Substitutions in a nanobody modelled against an ABM domain-containing protein

The target is an ABM domain-containing protein from Acidimicrobiales, and the sequence used may be a single domain of it.

Target sequence: MDVSTIAIATFRCSPEGRSALTDFLSGEEGLSVTRAYEGAIRIETLLSNDSDDVILYEEWESVEHHQAYLGWRVETGLADFMSSNGIEFEISYHELSSI

The binder is a nanobody (VHH), numbered sequentially along its chain rather than by an antibody scheme.

Starting binder sequence: QVQLVESGGGSVQAGGSLRLSCAASGSTLLAYTIGWFRQAPGKEREGVAALAVILGIAYYADSVKGRFTVSLDNAKNTVYLQMNSLKPEDTALYYCAAKRFGPGDHLSPEEYDYWGQGTQVTVSA

The predicted pose of the binder on its target:
């Protein structure tokens, strides 16, 4: 019995912002840390073909786990990083359907 | 540390509208949850609305749902409270407040660390 939450994180970037973001996500402080964080189940990165958007498909044990993780990222500089690089950010939470 | 300045208070007749502003300096609002609180004479400060800025998720007290809306202007580092269909019972001193982003009760004033000085809203019958 697996009750999990899907977070869809969308980063809307300029080309320069996307380069900065993908460098961060692929580095030592990036998604390797995310994948090891309490409650993280599965993280996939989607690079848009039609824009400079980067989309993360993130499976977490709960909304609370994801929000604790996001709080840690904000405390360690994510909000300032996005602001400095002109990156806009959206989050939505979903549940998987058996459809 | 974030500093907050409210503006936009005033007097209106019942059924009117006002927009309050909460301008932040010293830090980006993306790192915070911003709450709007009000205190009428003889009453305790109560939560009205909140915005978990990085999530874009708003929370509202039942008494204002459908009438009040929070929004962000990120370029101006400012959160707004749009108040429509105002009633005399909305008369109060309105405050904006900030806490660092995280879980919790976003309409509870005890959770907030940074406070503006308040702006008066008066709604006459």
């Amino acid at each position: 019995m697996d009750v999990s939450t899907i977070a869809i994180a969308t980063f809307r970037c300029s080309p320069e912002g996307r380069s900065a973001l993908t460098d961060f996500l692929s580095g030592e402080e990036g998604l390797s840390v995310t994948r090891a964080y309490e409650g993280a189940i599965r993280i996939e990165t989607l690079l848009s073909n039609d824009s400079d958007d980067v989309i993360l498909y993130e499976e977490w044990e709960s909304v609370e786990h994801h929000q604790a993780y996001l709080g840690w990222r904000v405390e360690t500089g994510l909000a300032d990083f996005m602001s400095s690089n002109g990156i806009e950010f959206e989050i939505s939470y979903h549940e998987l359907s058996s459809i | 540390q974030v500093q907050l300045v409210e503006s936009g208070g005033g007097s209106v007749q019942a059924g009117g509208s006002l927009r309050l502003s909460c301008a932040a300096s010293g830090s980006t609002l993306l790192a915070y949850t911003i709450g709007w609180f009000r205190q009428a004479p003889g009453k305790e400060r109560e939560g009205v609305a909140a915005l978990a800025v990085i999530l874009g998720i708003a929370y509202y007290a039942d008494s204002v749902k459908g009438r009040f809306t929070v929004s962000l202007d990120n370029a101006k580092n400012t959160v707004y409270l749009q108040m429509n269909s105002l009633k005399p019972e909305d008369t109060a001193l309105y405050y904006c407040a900030a806490k660092r982003f995280g879980p919790g009760d976003h309409l509870s004033p005890e959770e907030y660390d940074y406070w503006g000085q308040g702006t008066q809203v008066t709604v006459s019958a």

The site on the target combines helical residues (Q67, A68, L70, G71, V74, A79, D80, M82 and S83) with strand residues (F89, I91 and Y93), and E75 lies at its edge. All structures and binding effects here are computed, so experiments could show something different.

In the starting design, which is the first running best, T28 in CDR1 rests on target A79. In CDR2, I54 sits against target L70, M82 and F89, and L55 against target Q67 and I91. In CDR3, R100 forms a salt bridge with target E75, while F101 covers target L70 and G71.

The L30I+F101Q variant is predicted to be a far worse binder than the running best. L30 in CDR1 originally grazes target A79, and F101 lies across target L70 and G71, but the variant cannot be placed reliably. Glycine leaves a flat patch on a helix that suits an aromatic ring, so a polar glutamine is plausibly a poor replacement, although L30I may also contribute.

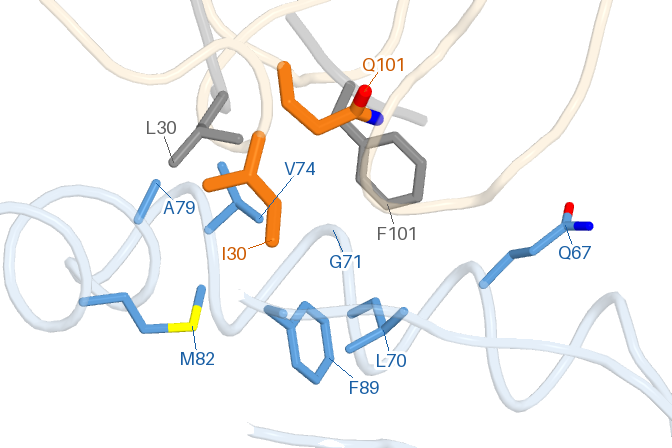
Close-up of F101Q+L30I near target L70, G71 and A79, with old side chains in gray, new ones in orange and target residues in blue. Dashes in these pictures mark polar contacts in a single prediction; some don't hold up in repeat predictions, and the text doesn't count them.

According to the prediction, L30V+L55R+F101V makes the binder much worse at holding the target. No dependable binding mode emerges. The substitutions shorten the side chains facing target A79, L70 and G71 and introduce a charge where L55 meets the nonpolar target I91. Any of these could be responsible.

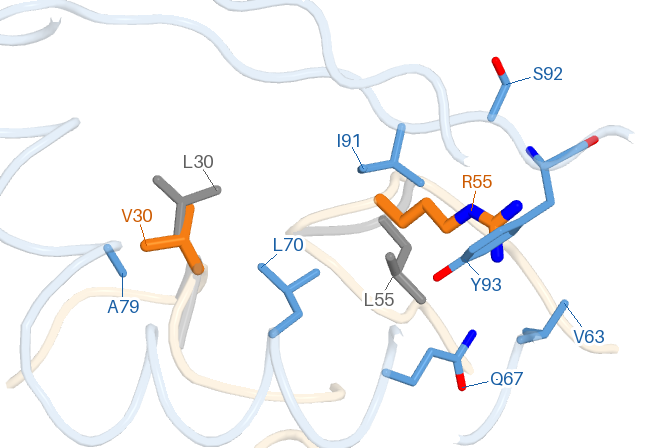
L55R+L30V near target Q67, A79 and I91, with the variant laid onto the earlier design's pose.

The computed effect of A52V on binding is unfavorable. A52 in CDR2 makes no lasting contact with the target, yet adding two methyl groups leaves the binder's position uncertain. The contacts do not explain this result.

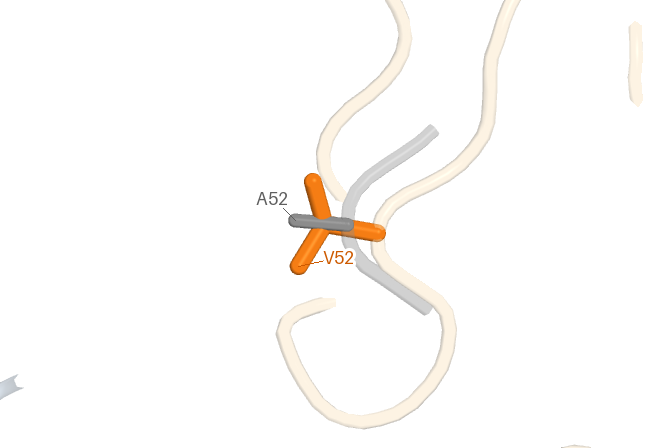
Close-up of A52V, with no target residue near enough to be drawn.

As modelled, T28I+R100K is roughly neutral for binding, and it is not retained. I28 rests on target A79 as threonine does, and K100 preserves the salt bridge to target E75. Binder P103 also comes against target Q67. The result is consistent with replacements that keep the relevant chemistry: a branched side chain at 28 and a long, positive one at 100.

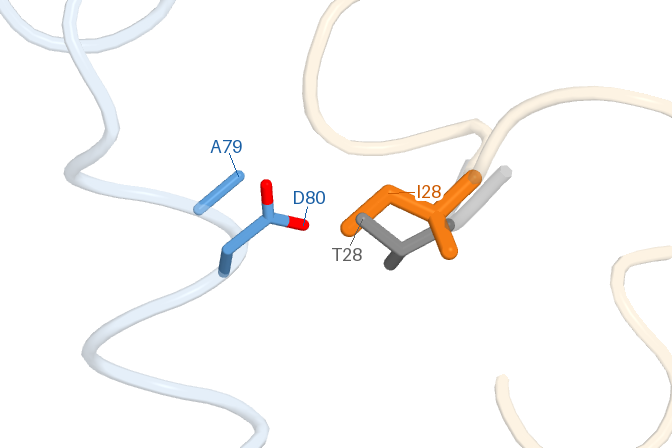
T28I beside target A79 and D80.

Next to the running best, the R100G variant is expected to bind the target worse. Glycine removes the side chain that pairs with target E75, and the complex is no longer modelled with confidence. The cost could come from the lost charge, the lost bulk or a more flexible CDR3, which this variant cannot distinguish.

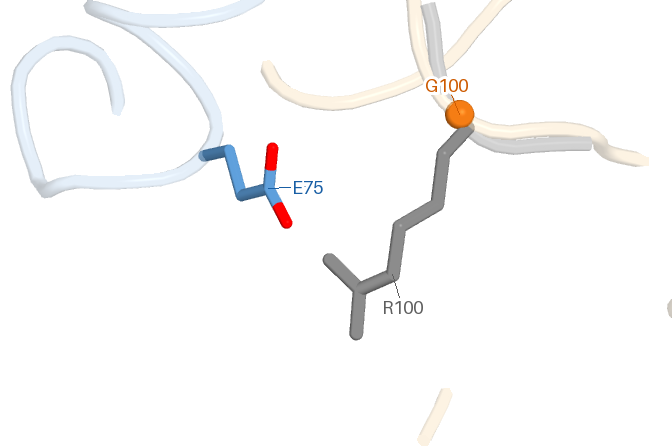
R100G beside target E75.

With I54Y, the predicted affinity of the binder for the target falls sharply. I54 fits among target L70, M82 and F89, a hydrophobic cluster where helix meets strand, whereas the tyrosine variant finds no convincing placement. The likely reading is that this space cannot accommodate a larger ring with a polar hydroxyl.

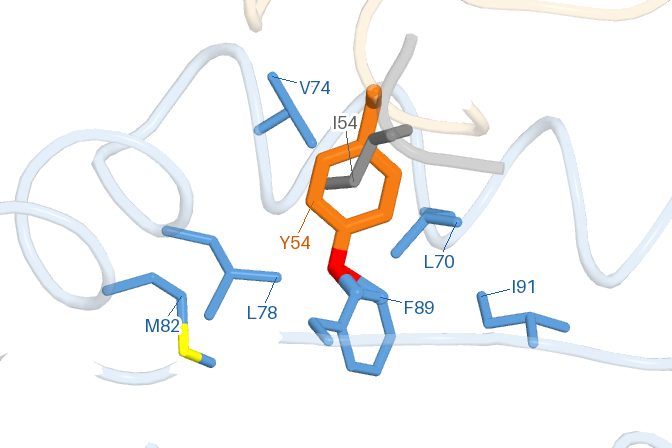
I54Y among target L70, V74, M82, F89 and I91.

The T28W+R100P+F101L variant is a far worse binder than the running best in the model. It puts a bulky indole beside target A79, removes the salt bridge to target E75 and takes the ring off target L70 and G71. Proline also restricts the CDR3 backbone. The resulting complex is too uncertain to show which change matters most.

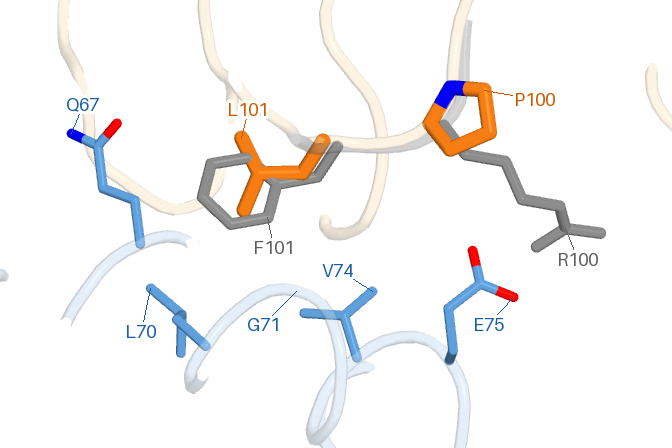
F101L+R100P near target L70, G71 and E75, with the variant laid onto the earlier design's pose.

The prediction for I57Q+R100L+H106Y is that it makes the binder better at holding the target, and this variant becomes the running best. L100 lies against target E75 in place of the salt bridge. In CDR2, Q57 gives up the faint contact of I57 with target Y93, while in CDR3, Y106 brushes target Q67, where histidine has no persistent contact. Binder P103 gains target A68, and binder I54 loses target M82. No single substitution can be credited, but a charge at 100 is evidently dispensable here. Given the R100G result, having a substantial side chain there may matter more.

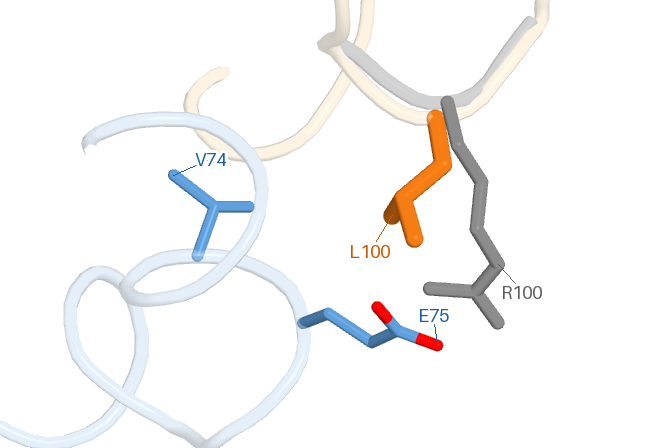
R100L next to target V74 and E75.

The modelled effect of L55D+Y59F+Y106K on binding is strongly unfavorable. In the running best, L55 leans on target I91, Y106 lightly meets target Q67 and Y59 in CDR2 makes no regular contact. The variant has no well-defined position. A carboxylate beside the nonpolar target I91 is a plausible cause, though it is not tested separately.

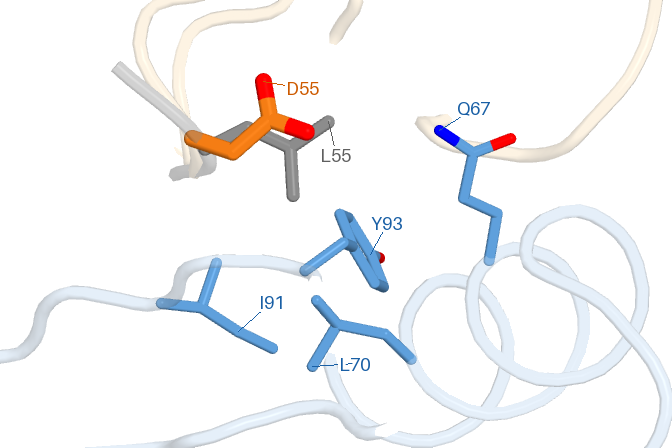
L55D near target Q67, L70, I91 and Y93.

I54L+F101L+Y106S amounts to a large loss for predicted binding. It reshapes the side chain on target L70 and F89, removes the ring spanning target Q67, L70 and G71, and shortens the residue skimming target Q67. The model cannot settle on a complex. Both leucines preserve hydrophobic character, so shape may matter at these positions, although Y106S confounds that inference.

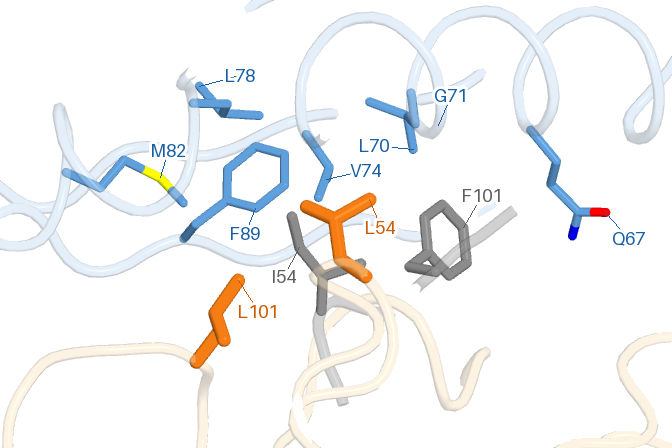
I54L+F101L near target Q67, L70, G71, M82 and F89.

Compared with the running best, the Y59P variant is predicted to bind worse. Neither tyrosine nor proline engages the target consistently, so direct contacts offer no explanation. Proline lacks a backbone NH and may disturb the strand at the end of CDR2.

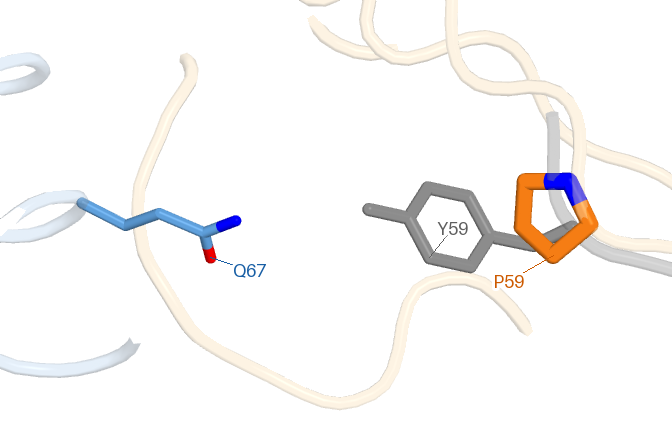
Y59P with target Q67 nearby.

With A31G, the computed affinity rises, and the substitution is carried into the running best. This CDR1 position only grazes target V74 and A79, both before and after the change. The gain belongs to A31G alone, but the contacts do not account for it. Losing the methyl group may let the loop settle more comfortably against the helical surface.

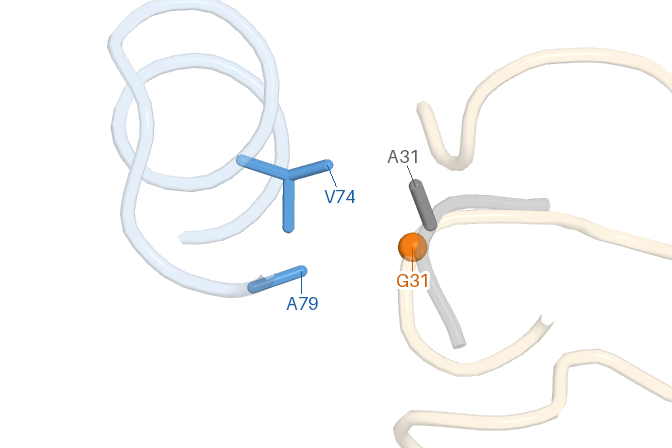
A31G near target V74 and A79.

On this updated background, the A52V variant is predicted to be a far worse binder than the running best. Position 52 stays out of contact with either side chain. Elsewhere, binder T28 gains target A79, but binder L55 loses target I91 and binder P103 loses target A68. These shifts suggest that valine acts indirectly, perhaps by altering how the loops sit.

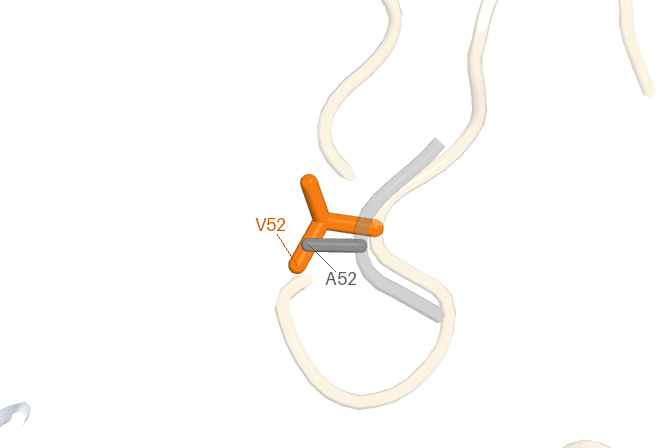
A52V on the updated binder, with no target residue close enough to appear.

According to the model, L55I makes the binder about as good at holding the target as before, and leucine is kept. Isoleucine rests on target I91 just as leucine does. This contact appears to tolerate different branching when size and hydrophobicity are conserved.

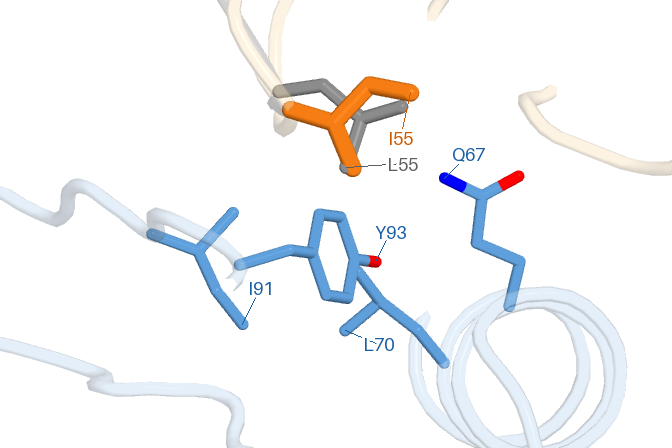
L55I near target Q67, L70, I91 and Y93.

The predicted effect of L30F+L55V on binding is unfavorable. L30 now lies against target A79 and M82, and F30 keeps the former while exchanging the latter for target F89. V55 retains target I91 and adds target Y93. The new contacts bring no net benefit, possibly because the ring at 30 or the shorter chain at 55 fits less well.

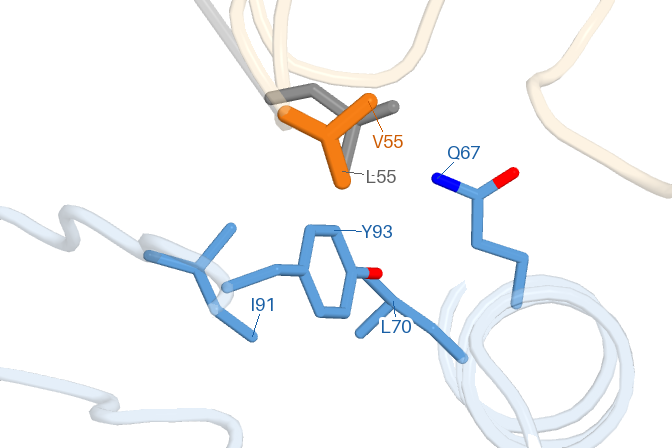
L55V near target Q67, L70, I91 and Y93.

As computed, A52V+G102R is a gain for binding, and both substitutions enter the running best. V52 again sits away from the target. In CDR3, G102 just reaches target G71, whereas R102 forms no stable contact. Binder P103 gains target Q67, and binder L55 loses its close fit with target I91. Because A52V alone is strongly unfavorable on the same background, the improvement depends on G102R, either by itself or together with the valine. The contacts leave the mechanism unclear, though a change in CDR3 conformation is possible.

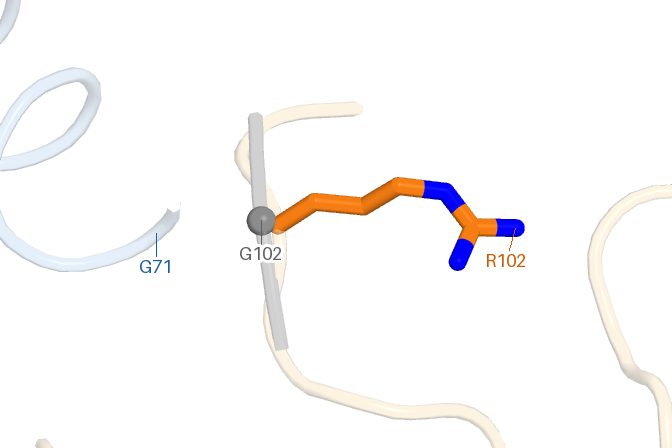
G102R near target G71.

Next to the running best, the G31R+F101P variant is expected to bind far worse. Arginine adds bulk and charge where glycine skirts target V74 and A79, and proline removes the ring from target Q67, L70 and G71. No trustworthy complex results. Either crowding at 31 or the loss of aromatic coverage at 101 could explain this.

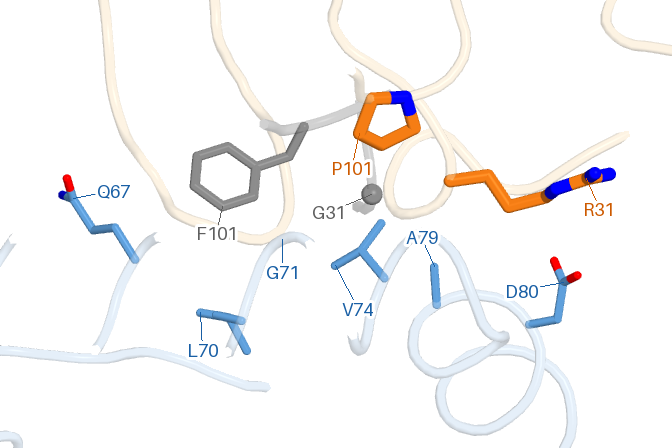
F101P+G31R near target Q67, L70, G71, V74 and A79.

With L55S+L100D+F101L, the predicted affinity drops steeply. In the running best, L55 has only glancing contacts with target Q67, L70, I91 and Y93, L100 brushes target V74, and F101 remains firmly seated on the helix. The variant's placement is unresolved. It removes nonpolar surface at all three positions and may bring an acid close to target E75, but these effects cannot be separated.

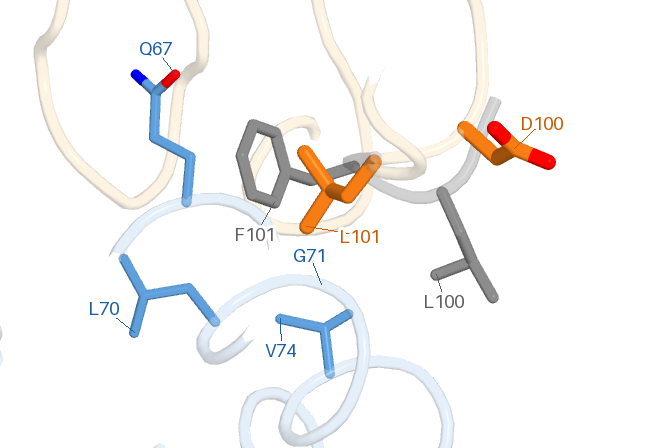
F101L+L100D near target Q67, L70, G71 and V74.

The best design overall is the starting nanobody with A31G+A52V+I57Q+R100L+G102R+H106Y. It is predicted to bind far better than the start, and its interface is modelled with confidence.

Final binder sequence: QVQLVESGGGSVQAGGSLRLSCAASGSTLLGYTIGWFRQAPGKEREGVAALVVILGQAYYADSVKGRFTVSLDNAKNTVYLQMNSLKPEDTALYYCAAKLFRPGDYLSPEEYDYWGQGTQVTVSA

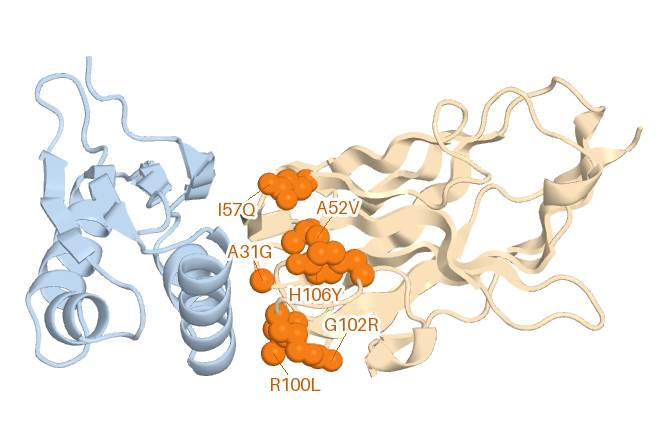
The whole final complex, with the target in pale blue, the binder in pale orange and the side chains that differ from the start as orange spheres.

For this target, the predictions favor a largely nonpolar interface, carried by residues already present at the start. Binder T28 rests on target S83, L30 on target A79 and M82, I54 on target L70 and F89, F101 on target Q67, L70 and G71, and P103 on target Q67 and A68. Position 54 appears to need a compact aliphatic side chain, with tyrosine strongly disfavored. Position 101 is best left as phenylalanine: every variant replacing it fares far worse in the model, though each also carries other substitutions. The predictions support keeping leucine at 30, proline at 103 (never varied) and a modest branched residue at 28.

Around these positions, the predictions favor glycine at 31, leucine or isoleucine at 55, and a substantial side chain at 100 that need not be charged. They argue against glycine at 100, proline at 59, and valine at 52 unless arginine at 102 accompanies it. Charged or polar residues at 55, arginine at 31, and proline or aspartate at 100 are also best avoided, with less certainty because they appear only in combinations.